The target is 5-carboxymethyl-2-hydroxymuconate isomerase from Gammaproteobacteria, and the sequence used here may be one domain of it. The site in question is mostly helical, with a short loop and a little strand beside it.

Target sequence: MPHCILEYSAGVARQISKLSLLEAVFQGAQDSTLFADDDIKTRAICFDDYSCGANLQSVEGHEFVHVEIKILAGRNLEQRTTLSQQVLNRLSLLAISNLSMTVQITEIERQSYAKTIG

The binder is an antibody Fv, made of the variable domains of a heavy chain (HC) and a light chain (LC).

Starting design: VH: QVQLQESGPGLVKPSETLSVTCTVSGGSSSNIITLWGWIRQPPGKGLEWIGSIINGRKTLYNPSLKSRVTISVDTSKNQFSLKLSSVTAADTAVYYCARVDYLTPRSSGGGGVKPFDHWGQGTLVTVSS VL: DIQMTQSPSTLSASVGDSVTITCRASQSITNYLAWYQQKPGKAPKLLIYKASTLQSGVPSRFSGSGSGTEFTLTISSLQPDDFATYYCQQHFTFLPTFGQGTKLEIK

Residues are numbered sequentially along each chain, not by an antibody scheme. All structures and binding outcomes here are computed, not measured. The starting design has no reliably predicted placement on the target.

## Mutant 1: HC 58 and 60

Do HC Lys58Leu and Leu60Phe together weaken or strengthen binding? They strengthen predicted binding greatly.

The antibody now settles on the target, with both positions, in CDR-H2, at the interface. HC Leu58 rests against target Ser92 and Ala95, while HC Phe60 only grazes target Ser92. Leucine plausibly suits these small, uncharged residues better than a charged lysine does, although neither replacement is tested alone. Both are carried forward.

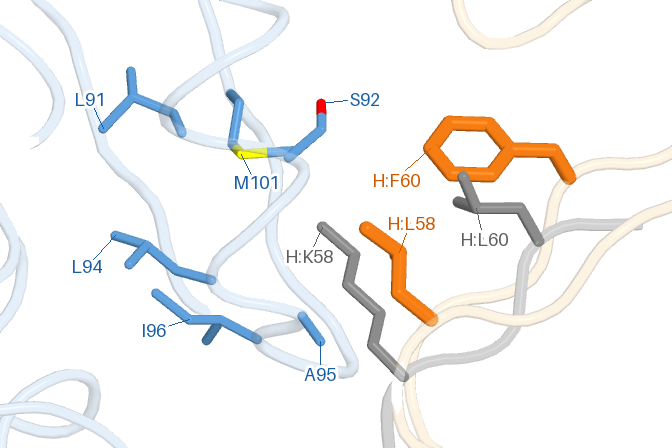
HC Lys58Leu and Leu60Phe near target Ser92, Ala95 and Ile96, with old side chains in gray, new ones in orange and target residues in blue. Only one of the repeated predictions is pictured each time, with dashes for its possible hydrogen bonds; the text counts only contacts that most of the models share.

## Mutant 2: HC 54

How would you characterise the effect of HC Ile54Val? It is very unfavourable: predicted binding falls far below that of the best design so far.

HC Ile54, in CDR-H2, lies against target Ala95. Valine is only one carbon smaller, yet the mutant can no longer be placed with confidence. The extra reach of isoleucine may be needed to meet so small a partner. HC Ile54 stays.

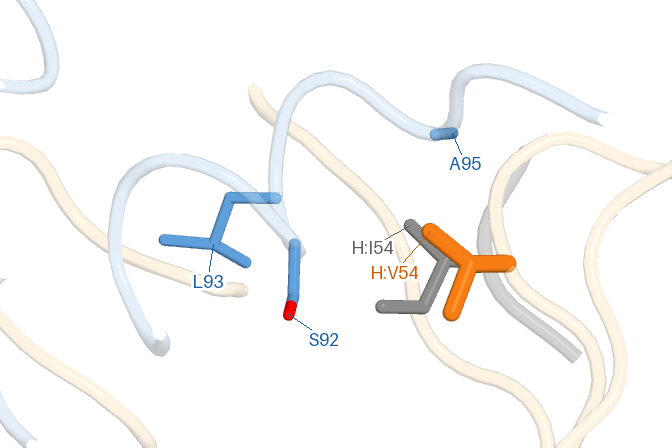
HC Ile54Val, laid onto the earlier design's pose, with target Ser92, Leu93 and Ala95.

## Mutant 3: LC 28

Would the LC Ser28Ile mutant be a stronger or a weaker candidate? A much weaker one, the prediction suggests.

LC Ser28, in CDR-L1, touches target Glu78 and hydrogen-bonds to it. With isoleucine, no dependable binding arrangement emerges. A likely reason is that isoleucine has no hydroxyl to offer and puts a bulky nonpolar group beside a charge. The serine is retained.

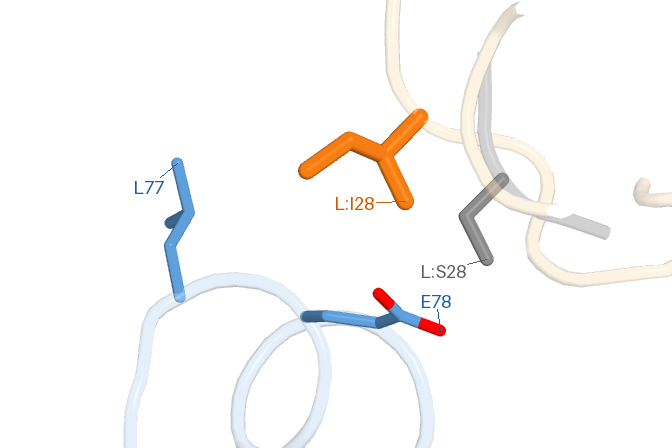
LC Ser28Ile beside target Leu77 and Glu78.

## Mutant 4: HC 102 and 104

Does combining HC Tyr102Arg with Thr104Trp weaken or strengthen binding? It weakens modelled binding sharply.

In the best design so far, HC Tyr102 of CDR-H3 leans on target Leu93, and HC Thr104 has no lasting contact. The mutant's placement is uncertain. Arginine may be a poor substitute for an aromatic ring against leucine, or tryptophan may be too large for its place in the loop. The two cannot be separated here, and neither is kept.

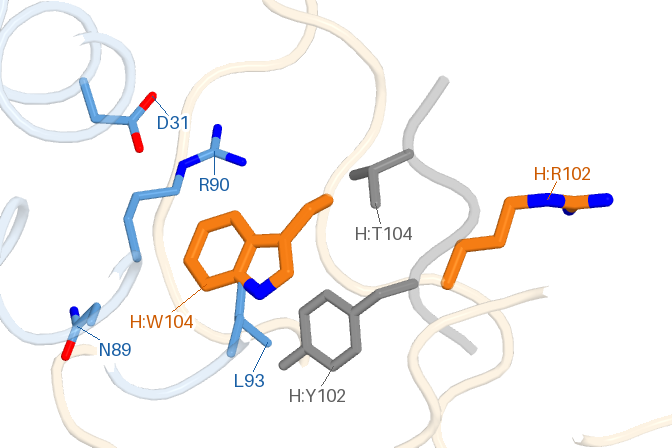
HC Tyr102Arg and Thr104Trp, laid onto the earlier design's pose, with target Asp31, Asn89, Arg90 and Leu93.

## Mutant 5: LC 92 and 93

What is the effect of LC Phe92Glu with Thr93Tyr? It is strongly unfavourable: computed binding suffers badly.

Both original CDR-L3 residues sit against target Gln85, and LC Phe92 also makes a backbone hydrogen bond to target Asn89. The mutant finds no convincing position. Trading a broad ring for a carboxylate could remove useful packing, and tyrosine could crowd the space that threonine fills. Either or both may be responsible, and both are dropped.

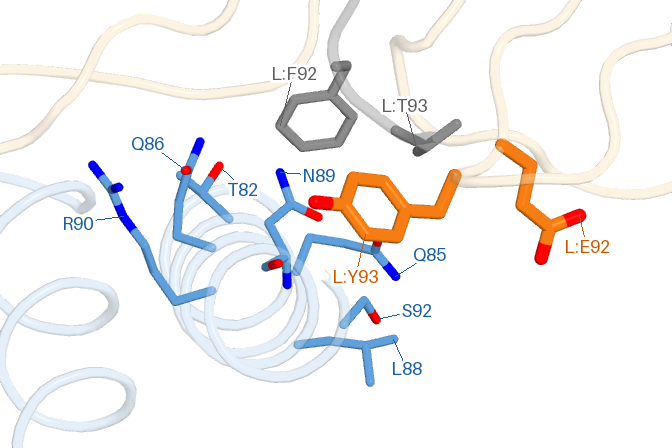
LC Phe92Glu and Thr93Tyr among target Thr82, Gln85, Gln86 and Asn89.

## Mutant 6: LC 32

Would LC Tyr32His make a stronger or a weaker candidate? A weaker one, by prediction.

LC Tyr32, in CDR-L1, hydrogen-bonds to target Gln86, and so does histidine. The contacts therefore do not explain the decline, though the larger ring may simply fit better. The tyrosine remains.

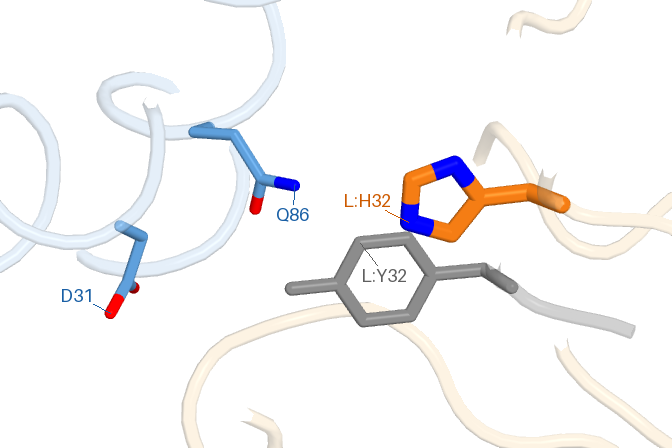
LC Tyr32His with target Asp31 and Gln86.

## Mutant 7: LC 93

Does LC Thr93Asn weaken or strengthen binding? It strengthens predicted binding.

Threonine and asparagine both lie against target Gln85, so no new partner accounts for the gain. Perhaps a small amide suits the neighbouring glutamine better than a branched threonine does. This mutant becomes the best design so far.

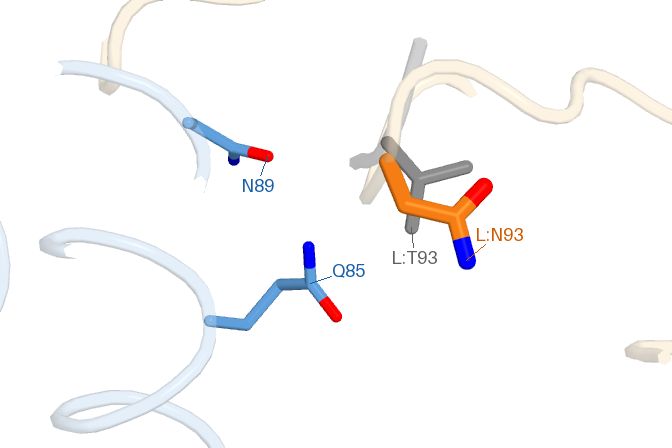
LC Thr93Asn with target Gln85 and Asn89.

## Mutant 8: HC 113 and LC 32

How would you describe the effect of HC Val113Ile with LC Tyr32Lys? It is unfavourable: binding is expected to suffer.

At HC 113, in CDR-H3, isoleucine meets target Asn89 as valine does. The clearer change is at LC 32, where tyrosine now both presses on target Gln86 and hydrogen-bonds to it, while lysine hardly reaches it. Together with the histidine result, this suggests a preference for tyrosine, but the HC replacement may share the blame. Neither is adopted.

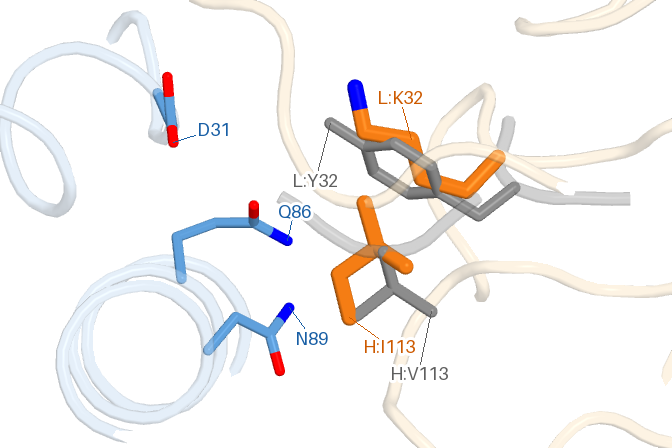
HC Val113Ile and LC Tyr32Lys with target Asp31, Gln86 and Asn89.

## Mutant 9: HC 35 and 36

Would a mutant with HC Leu35Ile and Trp36Leu be a stronger or a weaker candidate? A stronger one, according to the prediction.

Neither original CDR-H1 residue holds a steady contact with the target. Afterwards, HC Ile35 just brushes target Leu93, and HC Leu36 still has no partner. Elsewhere, HC Gly112 gains a backbone hydrogen bond to target Gln86, while HC Ile54 loses contact with target Leu93. The benefit may be indirect, arising from how the loops are supported, and cannot be assigned to either replacement. Both enter the best design so far.

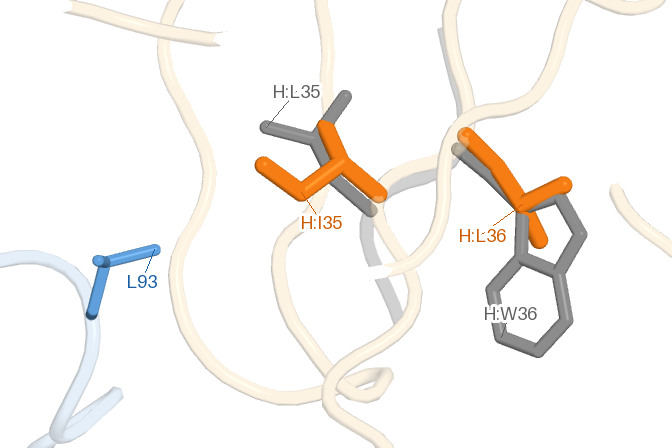
HC Leu35Ile and Trp36Leu with target Leu93.

## Mutant 10: HC 113

Does HC Val113Ile on its own weaken or strengthen binding? It weakens computed binding.

Contact with target Asn89 persists, and new contacts form between HC Ile54 and target Leu93 and between LC Thr30 and target Glu78. However, the adjacent HC Gly112 loses its backbone hydrogen bond to target Gln86. The larger side chain may nudge the loop, at a cost that the added packing does not repay. HC Val113 stays.

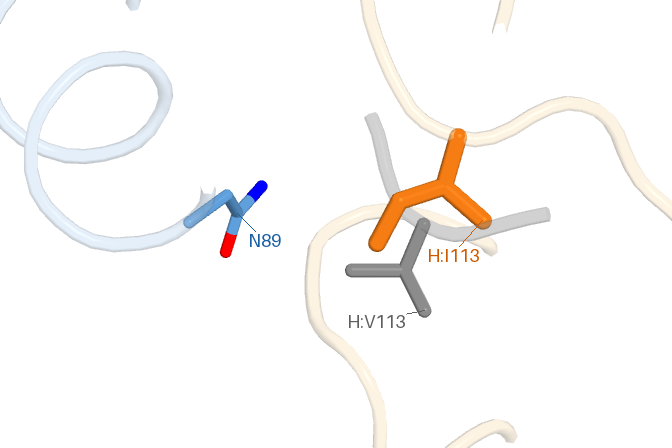
HC Val113Ile beside target Asn89.

## Mutant 11: HC 104 and 113

What effect does pairing HC Thr104Asp with Val113Ile have? An unfavourable one: modelled binding falls below that of the best design so far.

HC 104 has no steady partner before or after, and HC 113 still meets target Asn89. HC Ile35 and Ile54 settle against target Leu93, and HC Tyr102 against target Arg90, but the bond from HC Gly112 to target Gln86 again disappears. Extra packing seems not to make up for it, and the pair is set aside.

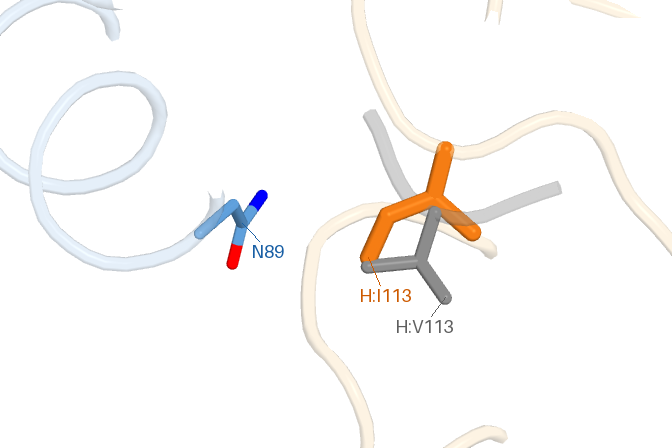
HC Val113Ile, one of this mutant's replacements, with target Asn89.

## Mutant 12: HC 33 and 106

Would HC Ile33Thr with Arg106Lys give a stronger or a weaker candidate? The prediction points to a far weaker one.

HC Ile33, in CDR-H1, rests on target Leu93, and HC Arg106, in CDR-H3, lies against target Glu23. Neither new residue maintains a contact. Threonine offers less nonpolar surface, and lysine keeps the charge but lacks arginine's reach and broad, flat tip. Either loss could matter, and both originals are kept.

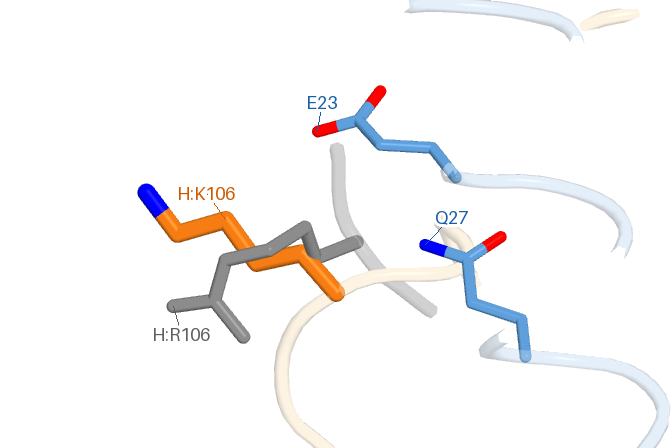
HC Arg106Lys with target Glu23 and Gln27.

## Mutant 13: HC 104

Does HC Thr104Asp alone weaken or strengthen binding? It weakens predicted binding greatly.

Neither side chain steadily touches the target, yet other contacts change. HC Ile35 and Ile54 gain packing against target Leu93, and HC Asn55 hydrogen-bonds to that residue's backbone. Meanwhile, HC Gly112 loses its bond to target Gln86, HC Leu58 its packing on target Ser92, and LC Ser28 its packing on target Glu78. The new charge may reshape CDR-H3, though it is unclear why the cost is smaller alongside HC Val113Ile. The threonine stays.

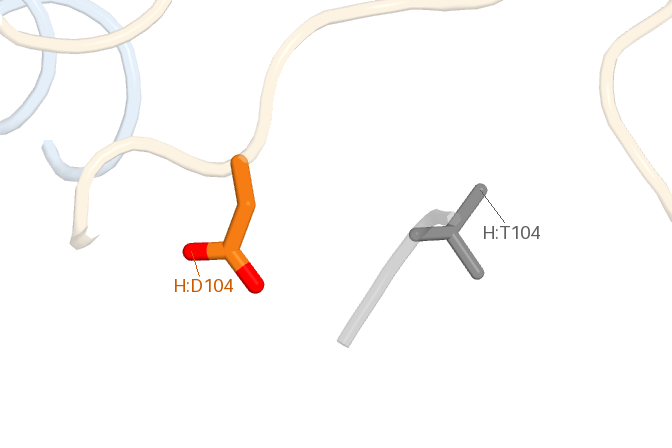
HC Thr104Asp, with the old binder laid onto the new pose and no target residue close enough to be drawn.

## Mutant 14: HC 100 and 113

How would you characterise the effect of HC Val100Thr with Val113Ile? It is neutral: predicted binding is about unchanged.

HC 100, in CDR-H3, has no steady contact in either form, but the antibody shifts and HC Ile113 only skims target Asn89. HC Leu58, Tyr102 and Pro105 gain contacts with target Leu93, Arg90 and Gln30, respectively. In exchange, HC Ile33, Ile54 and Leu58 lose theirs with target Leu93, Ala95 and Ser92. Since HC Val113Ile alone is harmful, the threonine appears to offset it, perhaps through this shift. With no net gain, the pair is not carried forward.

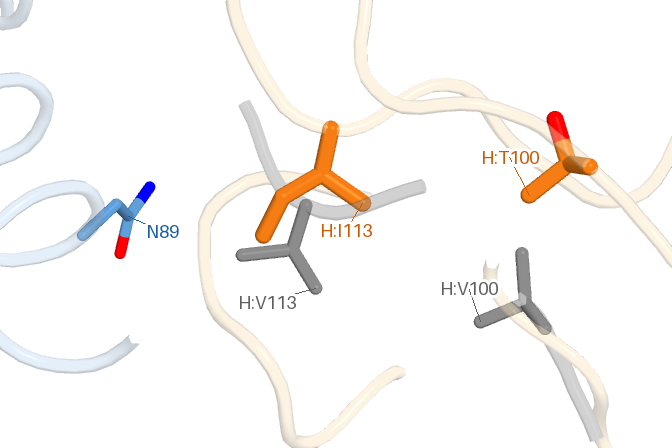
HC Val100Thr and Val113Ile with target Asn89.

## What this target wants

The best design overall is mutant 9, carrying HC Leu35Ile, Trp36Leu, Lys58Leu and Leu60Phe, along with LC Thr93Asn. Its predicted binding is far better than that of the starting design, and its interface is modelled with moderate confidence.

Final design: VH: QVQLQESGPGLVKPSETLSVTCTVSGGSSSNIITILGWIRQPPGKGLEWIGSIINGRLTFYNPSLKSRVTISVDTSKNQFSLKLSSVTAADTAVYYCARVDYLTPRSSGGGGVKPFDHWGQGTLVTVSS VL: DIQMTQSPSTLSASVGDSVTITCRASQSITNYLAWYQQKPGKAPKLLIYKASTLQSGVPSRFSGSGSGTEFTLTISSLQPDDFATYYCQQHFNFLPTFGQGTKLEIK

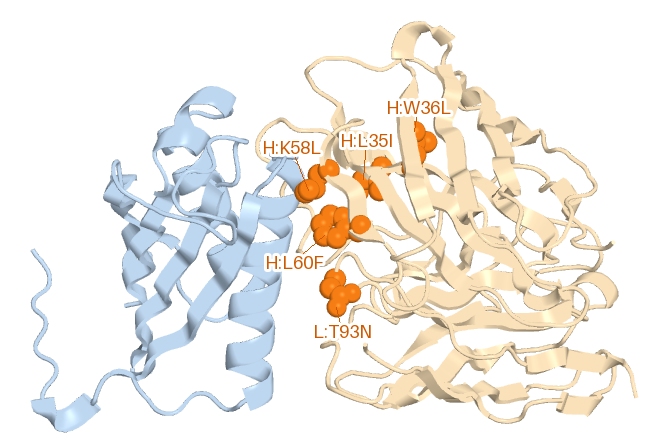
The whole final complex, with the target in pale blue, the binder in pale orange and side chains that differ from the start as orange spheres.

Around target Ser92, Leu93 and Ala95, the predictions favour mostly nonpolar and aromatic side chains. HC Ile54 and Leu58 cover the serine and alanine, and HC Arg57 also meets the alanine. HC Ile33, HC Tyr102 and LC Phe94 gather around the leucine.

Along the polar helix face from target Glu78 to Asn89, they favour hydrogen bonds backed by close packing. The hydroxyl-bearing LC Ser28, Thr30 and Tyr32 bond to target Glu78, Thr82 and Gln86, respectively, and the HC Gly112 backbone also bonds to that glutamine. LC Phe92 lies across target Thr81, Thr82 and Gln85 and makes a backbone bond to target Asn89. A small amide at LC 93 suits target Gln85, and a compact valine at HC 113 suits target Asn89. Farther away, HC Arg106 reaches target Glu23.

The predictions argue against shortening HC Ile54, putting a bulky nonpolar group at LC 28, replacing LC Tyr32, enlarging HC Val113 on its own or placing aspartate at HC 104. Evidence from paired replacements also counsels keeping HC Ile33, Tyr102 and Arg106 and LC Phe92. Overall, they favour covering the patch around target Leu93 while preserving the hydrogen bonds to target Gln86.